The starting design was a nanobody against endo-1,4-beta-xylanase A from Peptoniphilus ivorii. Its CDR3 lay across a largely hydrophobic patch of helices and loops, while CDR2 met a more polar area alongside. All structures and binding effects described here were computed, and however believable, they remain predictions.

Target sequence: MKQIRRKIAAALAVLMLLPSAVYAKNFSDIGGHWSAPYVRTLSDMGIVSGYGDGSFRPNGTVSKAEFFAMVNRAAGLRRTYTVTFSDVAPGSWYYREVAKGVKAGYLTPTTGRLHPNQPISRQEAMRILAYMYNMTASPGSLSRFSDANFIAPAARPGVAALVDAGVVSGYGDGRFVPGGSITRGEVAKVFQVLIANYNKPLARTVLDSKIPFGPRDLYE

Starting nanobody, numbered sequentially along the chain: QVQLVESGGGLVQAGGSLKVSCAASGRTLSDDSVAWFRQAPGKEREFVSGIDYKGDTYYADSVKGRFTISRDNTKNTVSLQMDSLKPEDTAVYYCAAGGWFGFFIPREEDFDYWGQGTQVTVSS

Co-folded model of the target and the binder:
């Protein structure tokens, strides 16, 4: 027992002395930040990277267009549909990403404005993720949040599902803050937990025949 | 209609420097996401460096500190300054644009448009 633990500890110590590649995955601005374990895990898996200056910027907000690109990449979406939003120009970097969102059905095409460069709200990000992972739940658990009445009706089933699954949480003051802007650190947590939850009975079993499920780019 | 054209490739000795440039027609790079990929013989294309629509820069670990990406909006170009070149940097360098920004490590399929590539050869 003691000999086996010493050999395991020595092997772990050698692994912990791995070269600067492991050290280089410590971004300059995540020490002490609550998202650090999620960001490091995704970086160690080769899924995310930081900026050229060595930062991750965990408190930076994420625009709607950026979030659509993140979801589309995670779901492997390739197919597109007609874009009719008045403020989405064909020359923009996000044009095809919006077109994928319309094809997947998480964006309803209108002739109005999408506001692709505005920060995406926490509740809208959750609605899209829940839609893409085919997650829904009774919104009764949302009554724990003092601001539950501000969660839009269309987002409530998806937010409840993600909260119940531990993908997202409220704040220590008892609020959810549905209109708040999602941050890069929050997105990192969400994706890390969703990756882990693919092996969990609820999310994985329901969605697992084609993965990730939602309208992954099955429309190709 | 959209064309990306790389230039500036060539032969250079190890330790030397080279600058490759990507010029676009039919698309404005100032508000775009642009990346450099490279492909060595017998290997898959790999991400080298990127500059997103906001001007934030990204580098693969293998080139950090040696390569610098920049954008010149007046010339509608994106350039990659490559210093301290090694034989391992020998590859065809490709410019890619559209569809990406810097959260996930970029993959080939993330980009909408591609150039034809420019050869960079680093001799021992």
């Amino acid at each position: 027992m003691k000999q086996i633990r010493r050999k395991i500890a020595a092997a772990l110590a050698v692994l912990m002395l791995l070269p600067s590649a492991v050290y280089a995955k410590n971004f300059s601005d995540i020490g002490g930040h609550w998202s650090a374990p999620y960001v490091r895990t995704l970086s160690d898996m080769g899924i995310v990277s930081g900026y050229g200056d060595g930062s991750f910027r965990p408190n930076g907000t994420v625009s709607k267009a950026e979030f659509f690109a993140m979801v589309n990449r995670a779901a492997g979406l390739r197919r597109t549909y007609t874009v009719t939003f008045s403020d989405v120009a064909p020359g923009s970097w996000y044009y095809r990403e919006v077109a994928k969102g319309v094809k997947a059905g998480y964006l309803t095409p209108t002739t109005g404005r999408l506001h692709p460069n505005q920060p995406i709200s926490r509740q809208e990000a959750m609605r899209i993720l829940a839609y893409m992972y085919n997650m829904t739940a009774s919104p009764g658990s949302l009554s724990r949040f003092s601001d539950a009445n501000f969660i839009a009706p269309a987002a409530r089933p998806g937010v409840a599902a993600l909260v119940d699954a531990g993908v997202v949480s409220g704040y220590g003051d008892g609020r959810f803050v549905p209109g708040g802007s999602i941050t890069r650190g929050e997105v990192a947590k969400v994706f890390q937990v969703l990756i882990a939850n693919y092996n969990k009975p609820l999310a994985r079993t329901v969605l697992d025949s084609k993965i990730p499920f939602g309208p992954r780019d099955l429309y190709e | 209609q959209v064309q990306l054209v790389e230039s500036g490739g060539g032969l250079v000795q190890a330790g030397g420097s080279l600058k490759v440039s990507c010029a676009a027609s039919g698309r404005t790079l100032s508000d775009d996401s642009v990346a450099w990929f490279r492909q060595a013989p017998g290997k898959e294309r790999e991400f080298v460096s990127g500059i997103d629509y906001k001007g934030d820069t990204y580098y693969a670990d293998s080139v950090k500190g040696r390569f610098t990406i920049s954008r010149d909006n007046t010339k509608n170009t994106v350039s990659l300054q490559m210093d301290s070149l090694k034989p391992e940097d020998t590859a065809v360098y490709y410019c890619a644009a559209g569809g990406w920004f810097g959260f996930f490590i970029p993959r080939e399929e993330d980009f909408d448009y591609w150039g034809q590539g420019t050869q960079v050869t680093v001799s021992s």

In CDR3, Phe101, Phe103, Phe104 and Ile105 covered a target surface that included Ile47, Val48, Met70 and Phe191. Salt bridges joined the binder's Lys54, Asp56, Asp110 and Asp112 to the target's Glu66, Arg57, Arg73 and Arg96, respectively. This design was the first baseline.

Trial 1 changed lysine 54 to asparagine and threonine 57 to alanine in CDR2, and glycine 102 to leucine in CDR3. The edits were expected to reduce affinity. Lys54 had paired with the target's Glu66, while the backbones of Thr57 and Gly102 had hydrogen-bonded to its Gly52 and Arg184. Neutral asparagine cannot form that salt bridge, but the variant could not be placed reliably, so the cause stayed uncertain.

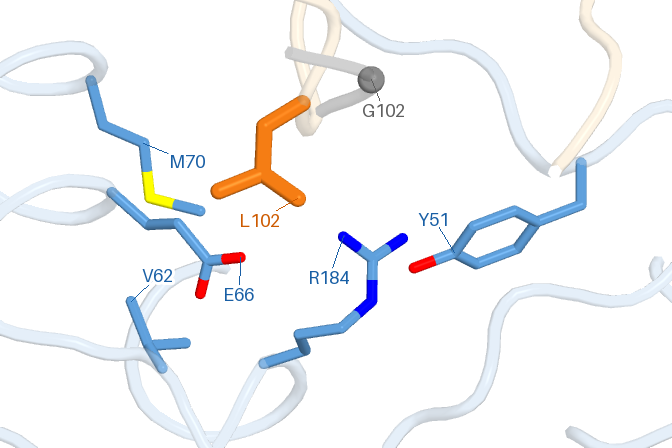
Glycine 102 to leucine near Glu66, Met70 and Arg184, with the old side chain gray, the new one orange and target residues blue. The close-ups each come from a single predicted structure, whose polar contacts are dashed; the text counts only contacts that most of the models share.

Trial 2 changed phenylalanine 104 to leucine and isoleucine 105 to leucine, both in CDR3. The variant was far less likely to bind, by the model, and had no dependable pose. Phe104 had rested against the target's Ile47, Val48, Met70, Arg73 and Phe191, and Ile105 along the loop from Gly46 to Ser49. Both replacements were hydrophobic, suggesting that shape mattered too: leucine lacks both the flat ring and isoleucine's branch beside the backbone.

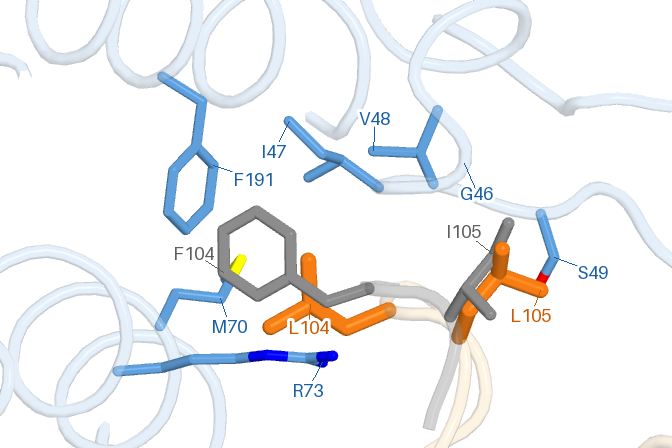
Phenylalanine 104 and isoleucine 105, each to leucine, near Ile47, Val48, Met70 and Phe191.

Trial 3 made three CDR3 edits: tryptophan 100 to asparagine, glycine 102 to isoleucine and aspartate 112 to tyrosine. Together they were expected to enhance affinity. Trp100 had only grazed the target's Trp93, whereas Asn100 packed against it and hydrogen-bonded to Glu97. Ile102 gave up a backbone bond to Arg184 but covered Glu66, Ala69, Met70 and Trp93, and Tyr112 replaced the salt bridge to Arg96 with a hydrogen bond. The added packing may have outweighed the losses, which included the contacts of the binder's Tyr53 with Glu66. All three edits entered the baseline.

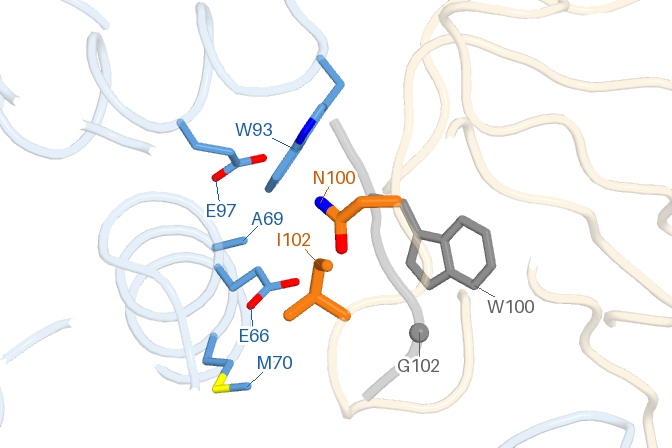
Glycine 102 to isoleucine and tryptophan 100 to asparagine, near Glu66, Met70, Trp93 and Glu97.

Trial 4 changed phenylalanine 104 to glycine and arginine 107 to glycine in CDR3. A large reduction in affinity was expected, and no convincing pose emerged. Arg107 had lain against the target's Arg73 despite their like charges. Any relief of that repulsion was probably outweighed by losing the Phe104 ring from the hydrophobic patch, or by a looser loop.

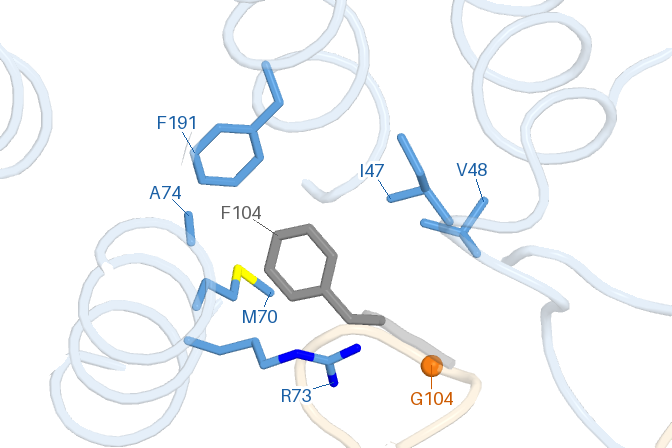
Phenylalanine 104 to glycine, overlaid on the baseline pose near Ile47, Met70, Arg73 and Phe191.

Trial 5 changed lysine 54 to tyrosine and isoleucine 105 to valine. By the model, binding became less likely. Tyr54 only brushed the target's Glu66 and Asn117, where lysine had made a salt bridge. Val105 kept the backbone bonds to Ile47 and Arg73, although its packing narrowed to Val48. The lost charge pair was a plausible cause, though not an isolated one.

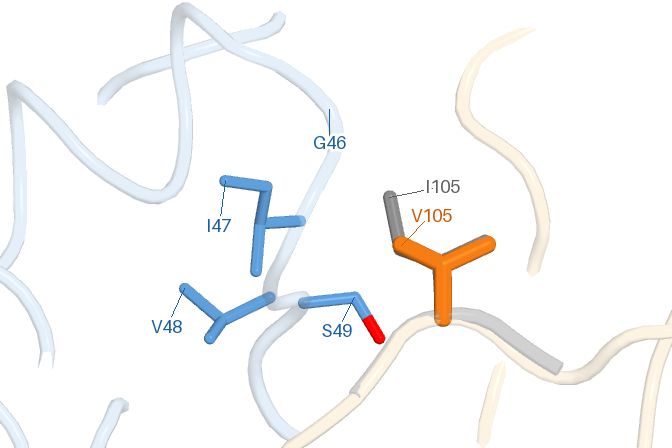
Isoleucine 105 to valine beside Gly46, Ile47, Val48 and Ser49.

Trial 6 changed phenylalanine 104 to glutamate and arginine 107 to glutamate. This pair was expected to reduce affinity sharply, and the model could not settle on a pose. Glu107 could in principle have attracted the target's Arg73, but Glu104 put a charge where a ring had met Ile47, Met70 and Phe191. Stripping water from a carboxylate in such surroundings is usually costly.

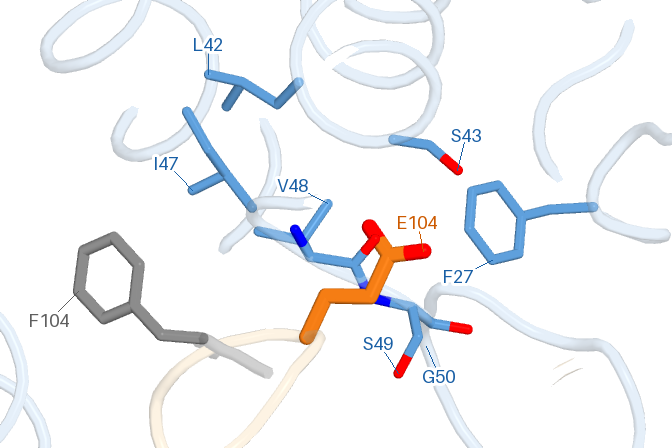
Phenylalanine 104 to glutamate, overlaid on the baseline pose near Leu42, Ile47 and Val48.

Trial 7 changed phenylalanine 103 to glycine and aspartate 110 to leucine in CDR3. The model rated the variant much less likely to bind and left its position unresolved. Phe103 had sat among the target's Leu42, Val48, Phe56, Met70, Val187, Ala188 and Phe191, a pocket that glycine presumably left empty. Leucine also removed the charge that had paired with Arg73.

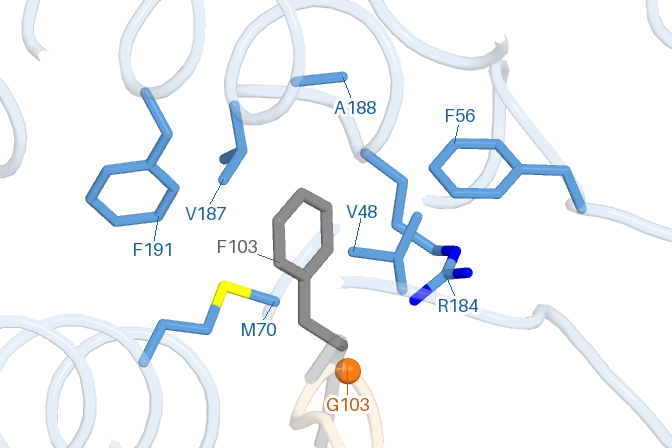
Phenylalanine 103 to glycine, overlaid on the baseline pose among Val48, Phe56, Met70 and Val187.

Trial 8 changed tyrosine 53 to arginine and threonine 57 to glutamine in CDR2. These edits were expected to reduce affinity. Arg53 still touched the target's Trp93 but lacked tyrosine's hydrogen bond to it, while Gln57 kept the backbone bond to Gly52. The binder's Lys54 lost its salt bridge with Glu66, and Asn100 its bond to Glu97, suggesting a disturbance that spread beyond the edited sites.

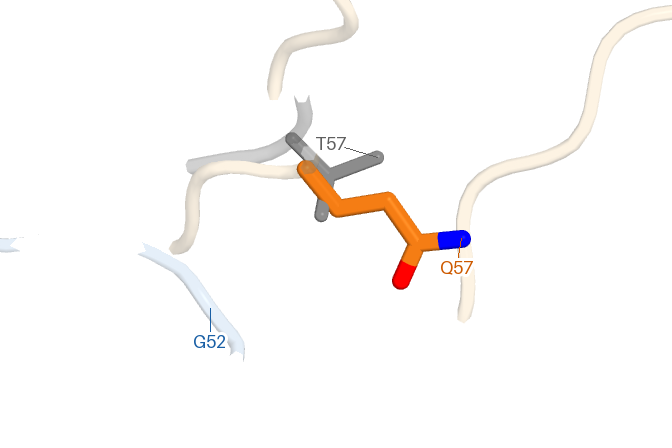
Threonine 57 to glutamine beside Gly52.

Trial 9 changed aspartate 56 to glutamine in CDR2 and phenylalanine 103 to methionine in CDR3. Affinity was expected to fall steeply, and no reliable pose was found. Asp56 had lain against the target's Tyr51 and paired with Arg57, an ionic link that glutamine cannot make. Flexible methionine may also have filled the pocket less well than a rigid ring.

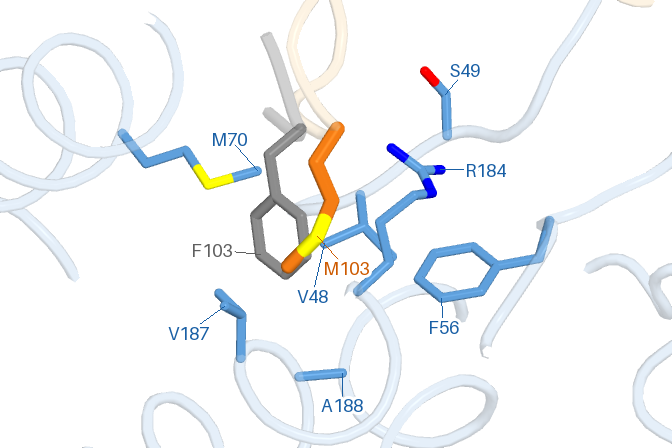
Phenylalanine 103 to methionine among Val48, Phe56, Met70 and Val187.

Trial 10 changed tyrosine 58 to histidine in CDR2 and aspartate 110 to tyrosine in CDR3. Expected affinity was essentially unchanged, and the baseline stood. His58 preserved the packing on the target's Tyr51, and Tyr110 stayed against Arg73 without a salt bridge. The binder's Asn100 switched its hydrogen bonding from Glu97 to Arg73, perhaps compensating. The Asp110 charge thus seemed dispensable here, pointing toward Phe103 as the greater loss in trial 7.

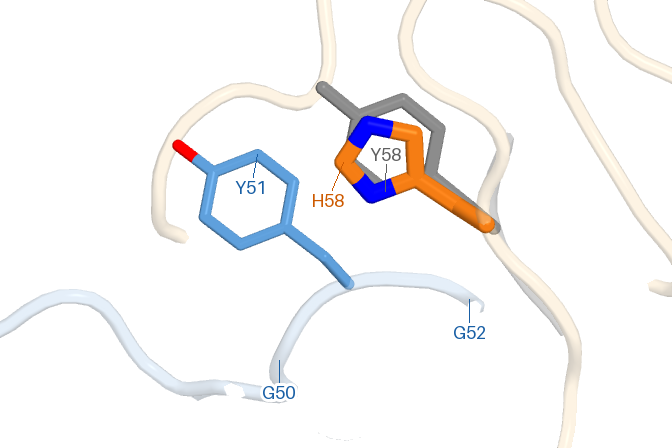
Tyrosine 58 to histidine beside Gly50, Tyr51 and Gly52.

Trial 11 changed tyrosine 58 to valine and isoleucine 105 to valine. The variant was more likely to bind, by the model. Val58 gave up packing on the target's Tyr51 and only skimmed the surrounding loop. Val105 retained both backbone bonds and packed on Ile47 and Val48, while the binder's Tyr53 regained its hydrogen bond to Glu66. Smaller side chains may have allowed better seating, though the contacts did not clearly explain the gain. Val105 had also appeared in trial 5, making Tyr54 the likelier liability there. Both valines joined the baseline.

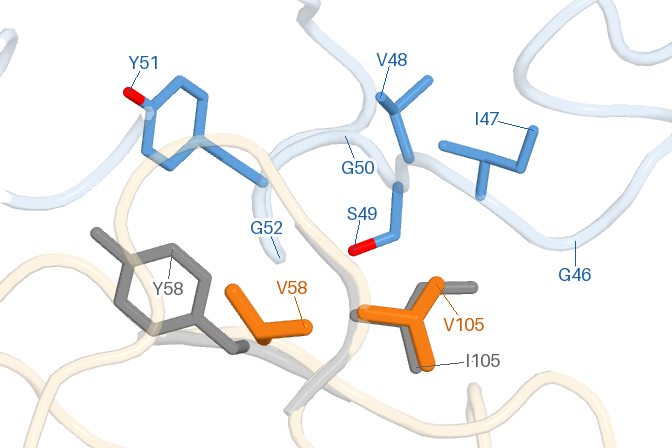
Isoleucine 105 and tyrosine 58, each to valine, along the target loop from Gly46 to Gly52.

Trial 12 changed tyrosine 53 to isoleucine, threonine 57 to serine and arginine 107 to glutamine. The combination was expected to reduce affinity greatly. Ile53 still met the target's Trp93 but could not hydrogen-bond to Glu66. Ser57 kept the backbone bond to Gly52, and Gln107 lay against Arg73 without charge repulsion. These modest differences did not account for so large a drop.

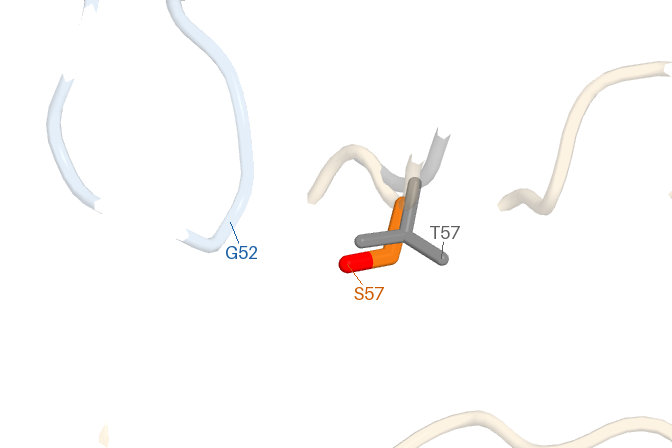
Threonine 57 to serine beside Gly52.

Trial 13 changed tyrosine 53 to phenylalanine and isoleucine 102 to leucine. The model judged binding less likely. Phe53 remained against the target's Trp93 but lacked the hydroxyl for Glu66. Leu102 gained a backbone bond to Arg184 yet lost Ala69 and Met70, and the binder's Tyr112 lost its hydrogen bond to Arg96. Either edit could have been responsible.

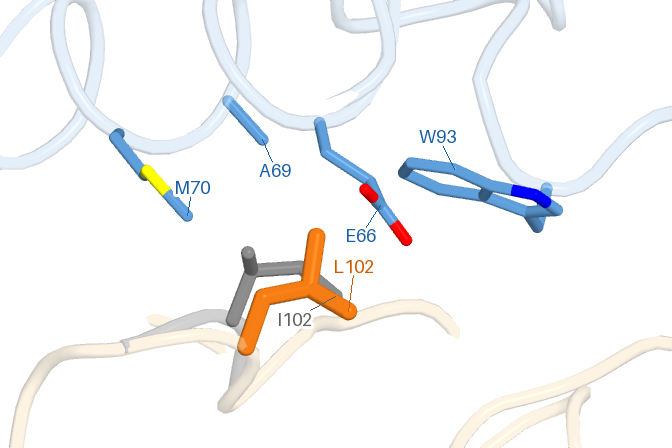
Isoleucine 102 to leucine near Glu66, Ala69, Met70 and Trp93.

Trial 14 changed aspartate 31 to leucine in CDR1 and asparagine 100 back to tryptophan. The pair was expected to enhance affinity. Leu31, like the aspartate, scarcely reached the target's Trp93, and Trp100 gave up asparagine's packing there and its bond to Glu97. However, the binder's Phe101 took over Glu66 and Met70 from Ile102 and added Ala69. The benefit may therefore have come indirectly, through a rearranged CDR3. Both edits were kept.

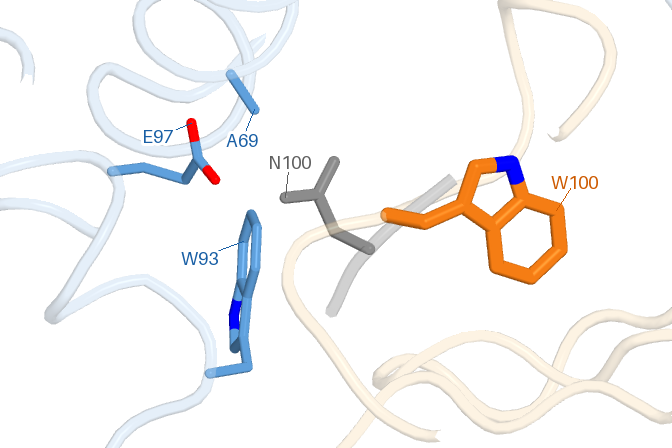
Asparagine 100 to tryptophan near Ala69, Trp93 and Glu97.

The best design overall came from trial 14. It carried Leu31, Val58, Ile102, Val105 and Tyr112, had a confidently modelled interface, and was far more likely to bind than the start, by the model.

Its sequence: QVQLVESGGGLVQAGGSLKVSCAASGRTLSLDSVAWFRQAPGKEREFVSGIDYKGDTVYADSVKGRFTISRDNTKNTVSLQMDSLKPEDTAVYYCAAGGWFIFFVPREEDFYYWGQGTQVTVSS

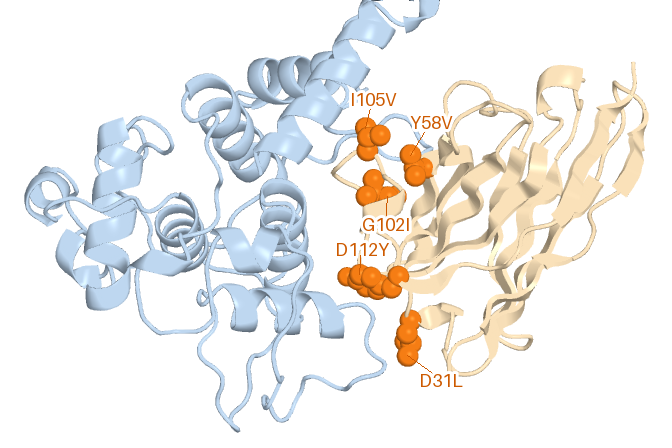
The whole final complex, with the target pale blue, the binder pale orange and side chains differing from the start as orange spheres.

For this target, the predictions favored a hydrophobic CDR3 core: Phe103 in the pocket by Val48, Phe56 and Val187, Phe104 against Ile47 and Phe191, and Phe101 over Ala69 and Met70. They favored isoleucine at binder position 102 and a beta-branched residue at 105, whose backbone bonded to Ile47. In CDR2, they favored Tyr53 and positive Lys54 facing Glu66, and negative Asp56 facing Arg57. Positions 58, 110 and 112 tolerated substitution in the combinations tried.

The predictions argued against replacing the rings at 103 or 104, even with aliphatic side chains, and against removing the Tyr53 hydroxyl or the charges at 54 and 56. Every variant that replaced Arg107 also fared poorly, despite its apparent repulsion from Arg73. Because edits always came in groups, these preferences remained inferences about individual positions.